We began with a 123-residue nanobody, modelled against the strands and loops of 50S ribosomal protein L18 from Hyphomicrobiaceae. Every structure and binding outcome here was computed, and none was measured.

The target sequence: MNDPGFPMADTHTSATERLREITVNGRATRTTAATLAGLVVEQGFAEGRVATAVNGDFVAERARAAARLRDGDNVEILSVRQGG

The starting design: EVQLVESGGGLVKPGGSLRLSCAASGFTISTYITAWFRQAPGKEREFVSAIFLTGSTYYADSVKGRFTISRDNAKNSLYLQMNSLRAEDTAVYYCARLGPGRGGLLGDTYDYWGQGTLVTVSS

The predicted pose of the binder on its target:
């Protein structure tokens, strides 16, 4: 059945707002970062001052640029320096 | 209401072992990243170890292979088993909870700290 007043089902959502839906430290997070390295920077961390894991697997700093993020990924980032 | 209370510190000889406990109240320990830090006299507080929400663990290079962090969700407690202790491990040890963040940013700040427990490693 076709709706003659056809609202567009395809909404132009900004790619920057809804590209990937992940969790970071247990919190739902939307990100346009394609890699873990990008996410770390986007979240305001100094890359050499954090430990990171994706889906329970540690990802060393050197490997973050190659670690692609996917919807549903469980990312964990912690500071290894004193905080605030 | 949120509290972290460390215990188990004391005097121990080099090569010895000690187990620290951190009892959490006012929150469920498994829902936050939690960590151990330590501060030696005259030095900055330094990271020792953390346990992620998944149960995965991470250690500072200086303690890898000697220290083991663990969490007992039924007792709402965090532990640090310290083996092969050295004089440079002498410090006040603190457990801490990683905060959820503010203003839409992720937390990079530990928002609650215990009072600390002193570990002295000396002959």
């Amino acid at each position: 059945m076709n709706d003659p007043g056809f609202p567009m089902a395809d909404t132009h959502t900004s790619a920057t707002e809804r590209l990937r839906e992940i969790t970071v430290n247990g919190r739902a997070t939307r990100t346009t970062a394609a890699t873990l390295a990008g996410l770390v920077v986007e979240q305001g961390f100094a890359e050499g001052r954090v430990a990171t894991a994706v889906n329970g697997d540690f990802v060393a700093e050197r490997a973050r640029a190659a670690a692609r993020l996917r919807d549903g990924d469980n990312v964990e980032i912690l500071s290894v320096r004193q905080g605030g | 209401e949120v509290q972290l209370v460390e215990s188990g510190g004391g005097l121990v000889k080099p090569g010895g072992s000690l187990r620290l406990s951190c009892a959490a109240s006012g929150f469920t320990i498994s829902t936050y990243i939690t960590a151990w830090f330590r501060q030696a006299p005259g030095k900055e507080r330094e990271f020792v170890s953390a346990i992620f929400l998944t149960g995965s663990t991470y250690y500072a290079d200086s303690v890898k292979g000697r220290f083991t962090i663990s969490r007992d969700n039924a007792k709402n407690s965090l532990y640090l088993q310290m083996n092969s202790l050295r004089a440079e491990d002498t410090a006040v040890y603190y457990c801490a909870r990683l905060g959820p963040g503010r203003g839409g940013l992720l937390g990079d700040t530990y928002d609650y700290w215990g009072q600390g427990t002193l570990v002295t490693v000396s002959s």

The binder surrounded target L78 with I33 from CDR1, F47 from the framework, A50 and F52 from CDR2, and L98 from CDR3. Nearby, CDR2 hydrogen-bonded to target E76 and G56, while CDR3 reached target R27, F45 and S79. This design was our first lead.

We started with F52V in CDR2, and predicted affinity fell sharply. The phenylalanine had lain across target A51, A53, E76 and L78, whereas the variant could not be placed reliably. A short, branched valine probably could not cover that stretch of strand.

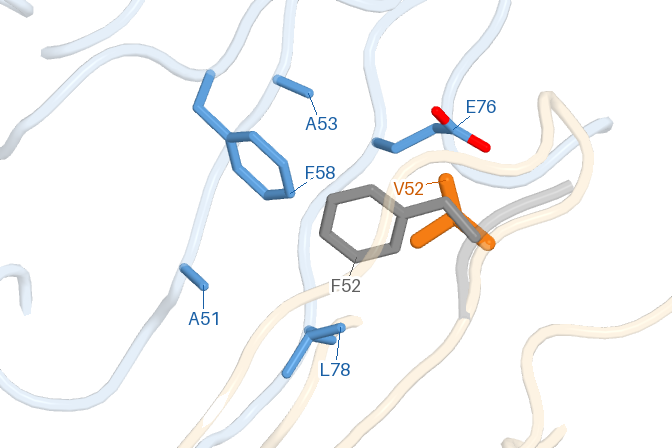
F52V laid onto the earlier pose, with the old side chain gray, the new one orange, and target A51, A53, E76 and L78 blue. Dashes in these pictures mark polar contacts in a single prediction; some don't hold up in repeat predictions, and the text doesn't count them.

F52Y also scored far below the current lead. Tyrosine kept the ring, yet no dependable pose emerged. Its hydroxyl may have lacked room or a partner on the largely nonpolar patch around target A51, A53 and L78.

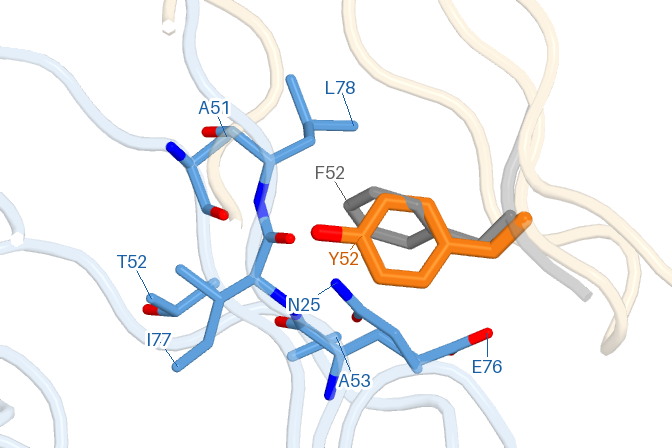
F52Y laid onto the earlier pose, near target A51, A53, E76 and L78.

With T109A in CDR3, predicted affinity rose, and the edit was carried forward. Threonine had made no steady contact, and alanine only grazed target S79 and G83. Elsewhere, binder G103 gained a backbone hydrogen bond with target Q43, binder T54 lost its backbone bond to target E76, and binder L106 left target V24 and F45. The smaller residue may have let the loop settle differently.

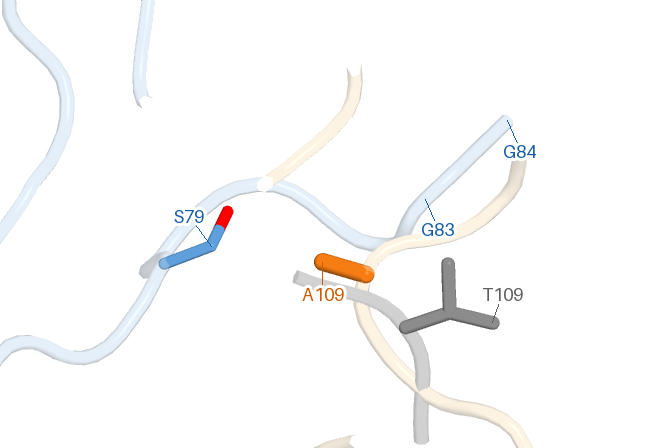
T109A beside target S79, G83 and G84.

The next step, T54S/L106P, scored level with the current lead and was not kept. In CDR2, serine preserved the hydrogen bond to target E76 and added a backbone one, while CDR3 position 106 had no steady contact either way. Binder D108 gained packing against target F45, but the bond from binder G103 to target Q43 disappeared, so gains and losses may have cancelled.

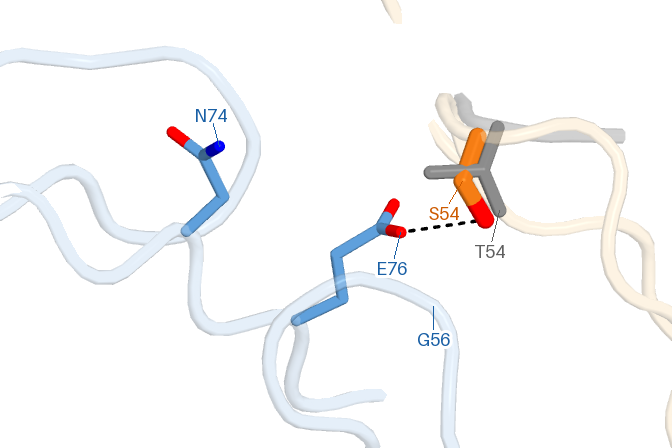
T54S beside target G56, N74 and E76.

Y58V/G103A was far inferior by the score, and its placement was uncertain. In CDR2, Y58 had covered target A51, F58 and V80, and in CDR3, G103 had bonded to the backbone of target Q43. Losing the ring or stiffening the loop could each have been responsible.

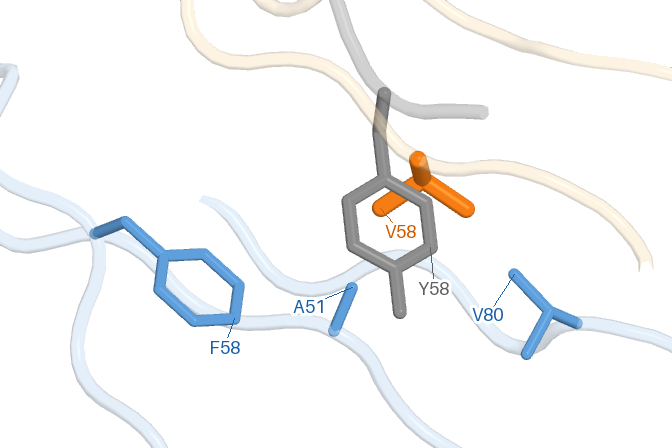
Y58V with target A51, F58 and V80.

Predicted affinity likewise fell steeply with Y58H/D108S, which gave no trustworthy pose. Binder D108 in CDR3 had only brushed target G83 and G84. That cast suspicion on the smaller, more polar histidine facing target A51, F58 and V80, though this step did not separate the edits.

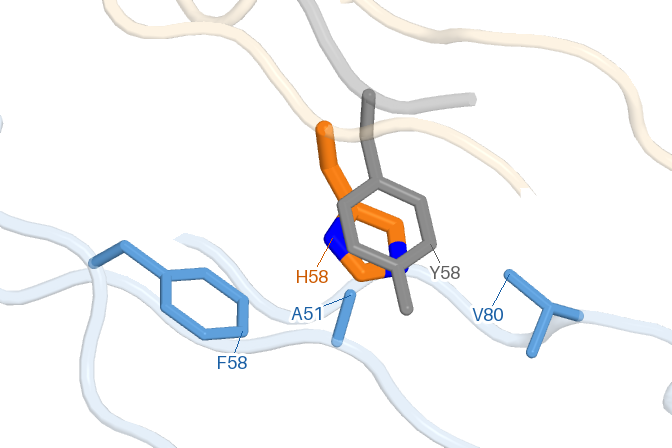
Y58H with target A51, F58 and V80.

I33M/P100Y scored far below the current lead. In CDR1, methionine kept target N25 and L78 and added E76, while in CDR3, tyrosine rested on target R27 as proline had. However, binder L98 left target L78, and binder L53 and G103 lost their backbone bonds to target E76 and Q43. The larger side chains may have displaced their neighbours.

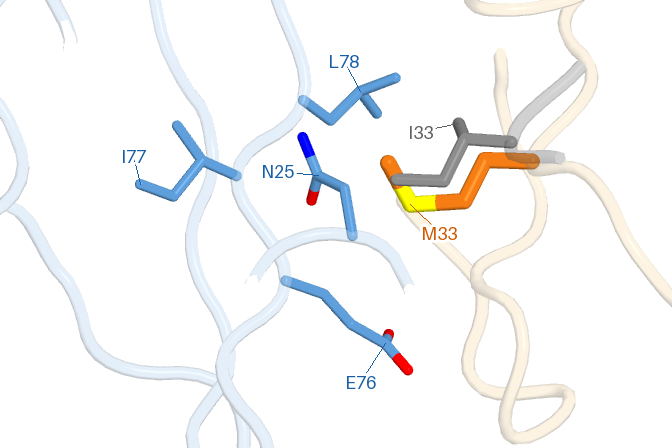
I33M among target N25, E76, I77 and L78.

For L98M/G104S, both in CDR3, the fall in predicted affinity was large. L98 had touched target L78, and G104 had shared a backbone hydrogen bond with target G44. The variant found no convincing pose, perhaps because that bond required a backbone shape that glycine adopts more easily than serine.

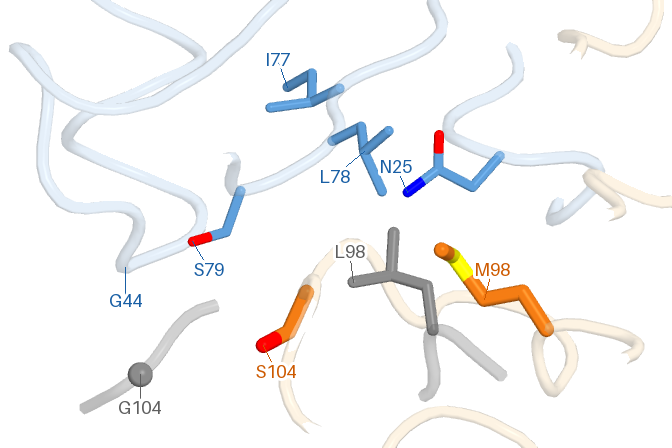
L98M/G104S with target N25, G44, L78 and S79.

T54S/L98M proved superior by the score and became the current lead. Serine still bonded to target E76, the longer, flexible methionine reached target F45 as well as L78, and binder Y58 gained contact with target L78. Broader nonpolar packing was a plausible cause, although neither edit was tried alone. The result also pointed to G104S as the likelier problem in the preceding step.

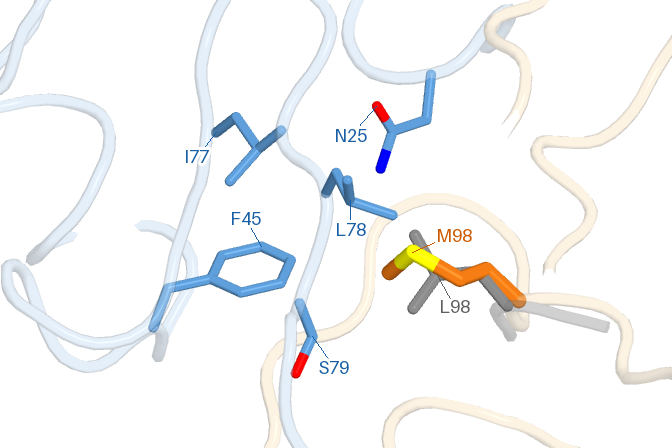
L98M among target N25, F45, I77 and L78.

With T31S/Y110F, predicted affinity fell a long way, and the binder could not be positioned with confidence. T31 in CDR1 had scarcely met target N25. Y110 in CDR3 had lain against target S79, R81 and Q82 and hydrogen-bonded to the S79 backbone, making its missing hydroxyl the likelier, though unproven, cause.

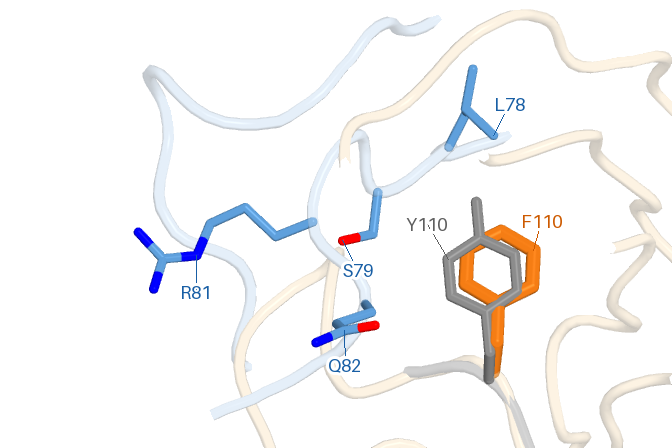
Y110F laid onto the earlier pose, near target S79, R81 and Q82.

Y110E scored below the current lead. Glutamate held none of the tyrosine's contacts, and the pose shifted. Binder P100 gained a backbone bond to target N25, but binder F37, R45 and A50 came away from target R81, Q82 and L78, respectively. Tyrosine's ring and hydroxyl together seemed to help seat the binder.

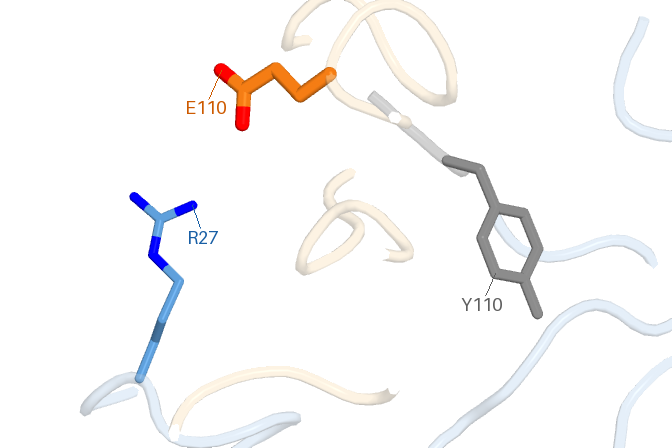
Y110E with the old binder laid onto the new pose, showing target R27.

Y58E/M98S came out far inferior by the score, with no reliable pose. Binder Y58 had covered target A51, F58, L78 and V80, and binder M98 had spanned target F45 and L78. A charged residue and a small polar one presumably suited those greasy surfaces poorly.

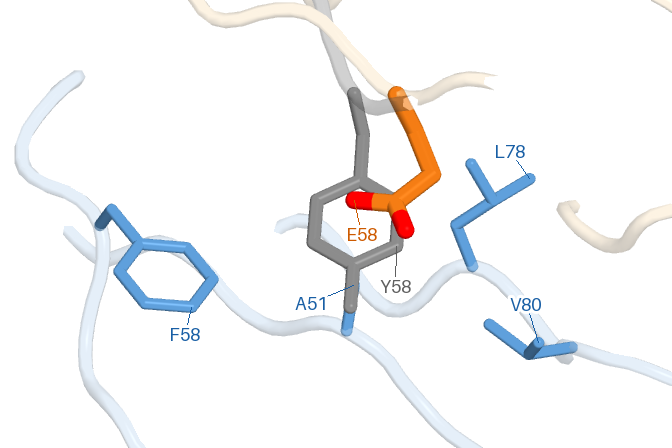
Y58E with target A51, F58, L78 and V80.

With M98S alone, predicted affinity fell, though less steeply. Serine lost target F45 and L78 and merely skimmed N25, and binder I33 also left target L78. This supported a long nonpolar residue at binder position 98 and suggested that Y58E had done harm of its own.

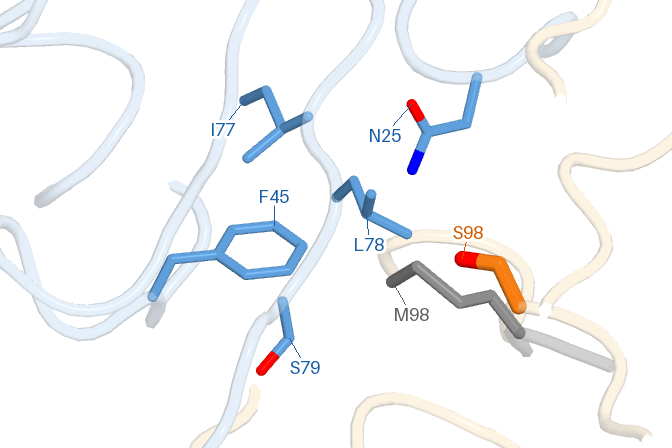
M98S among target N25, F45, I77 and L78.

G101S/L105G in CDR3 scored above the current lead and replaced it. Serine gave up glycine's faint contacts with target R27 and Q43. Leucine had grazed target G44, F45 and A46, and its replacement grazed only G44. These contacts did not explain the gain.

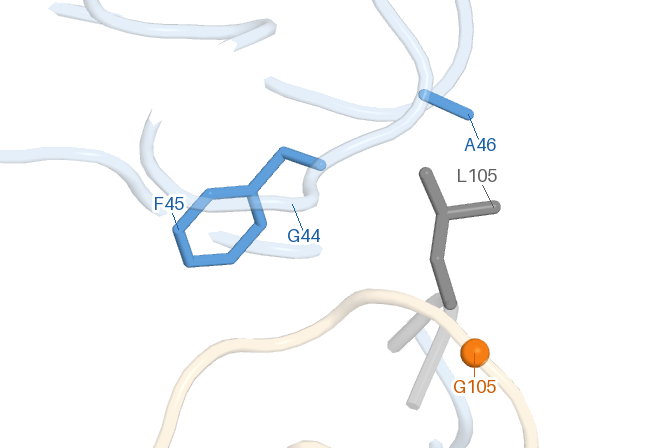
L105G beside target G44, F45 and A46.

D108S left predicted affinity about unchanged and was set aside. Aspartate had lightly touched target Q82 and G83, and serine formed a hydrogen bond to the Q82 backbone. Such a bond may only have replaced one with water.

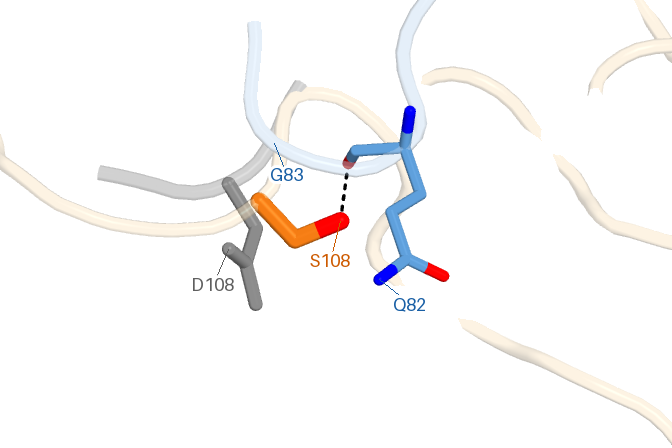
D108S beside target Q82 and G83.

F52N scored far below the current lead. The phenylalanine had been resting on target A53, F58, E76 and L78, and without it the model settled on no clear pose. A small polar amide was probably a poor substitute for that broad nonpolar face.

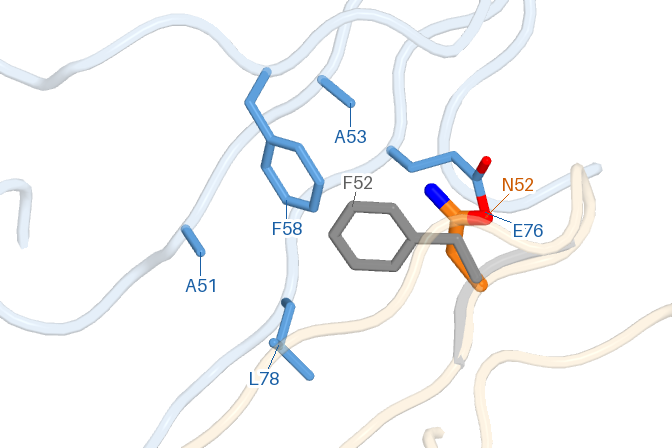
F52N laid onto the earlier pose, near target A53, F58, E76 and L78.

F52K/T57V, too, was far inferior by the score and could not be placed reliably. Binder T57 in CDR2 had only brushed target F58, so the loss of phenylalanine was the likelier cause. Any attraction between lysine and target E76 apparently failed to compensate.

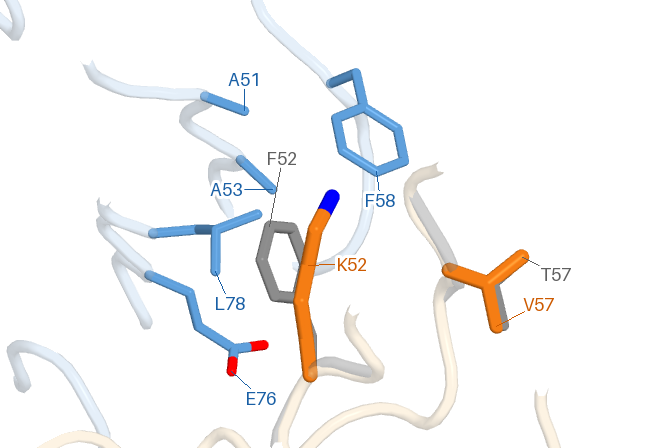
F52K/T57V laid onto the earlier pose, near target A53, F58, E76 and L78.

R102N in CDR3 roughly matched the current lead, which stayed in place. Arginine had leaned on target Q43, while asparagine made no lasting contact, suggesting that this packing contributed little.

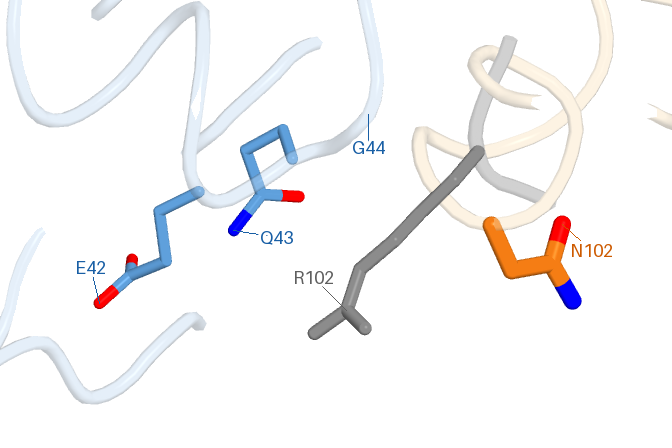
R102N near target E42, Q43 and G44.

With M98S/D108S, predicted affinity fell. Binder position 98 again traded target F45 and L78 for a faint touch on N25, and binder S108 only skimmed target G83. Given how each edit had fared alone, the lost methionine probably accounted for the fall.

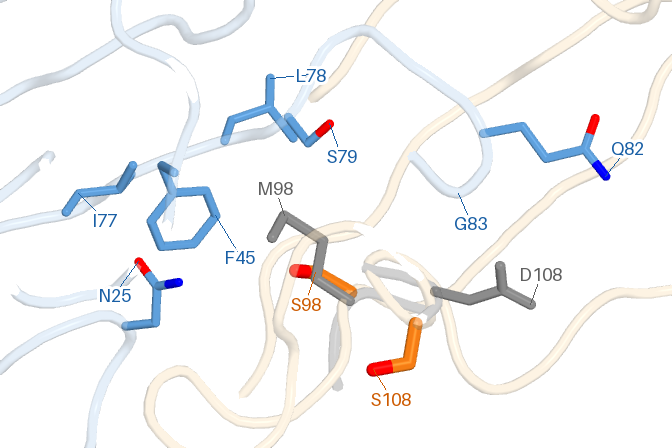
M98S/D108S with target N25, F45, L78, Q82 and G83.

The best design overall carried T54S/L98M/G101S/L105G/T109A. It scored far above the start, and its interface was predicted with confidence.

Its sequence: EVQLVESGGGLVKPGGSLRLSCAASGFTISTYITAWFRQAPGKEREFVSAIFLSGSTYYADSVKGRFTISRDNAKNSLYLQMNSLRAEDTAVYYCARMGPSRGGGLGDAYDYWGQGTLVTVSS

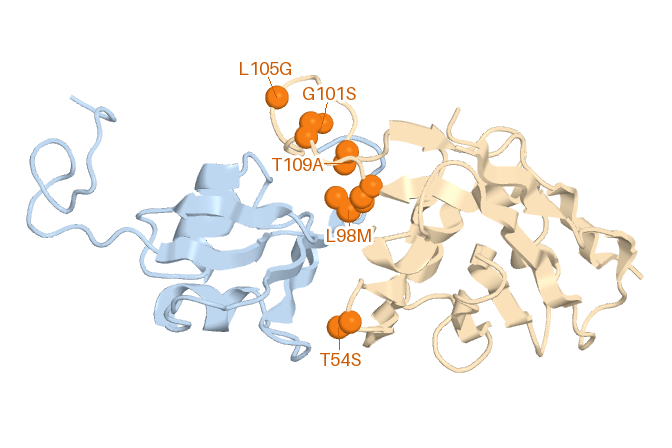
The whole final complex, with the target pale blue, the binder pale orange, and side chains that differ from the start as orange spheres.

So what did this target want from a binder? The predictions favored nonpolar cover over target L78 and its neighbours, supplied by phenylalanine at binder position 52, tyrosine at 58 and methionine at 98, with binder I33, F47 and A50 alongside. Around that patch, the favored design placed a small hydroxyl residue at binder position 54 against target E76, tyrosine at 110 against the backbone of target S79, and a compact alanine at 109. Glycine at binder position 104 seemed worth keeping, while 102 and 108 tolerated the polar replacements tried. The predictions argued against replacing binder F52, even with tyrosine, against a small polar residue at 98, and against glutamate at 110. Less certainly, because those edits came in pairs, they also disfavored giving up tyrosine at 58, removing the hydroxyl at 110, and enlarging 33 and 100 together.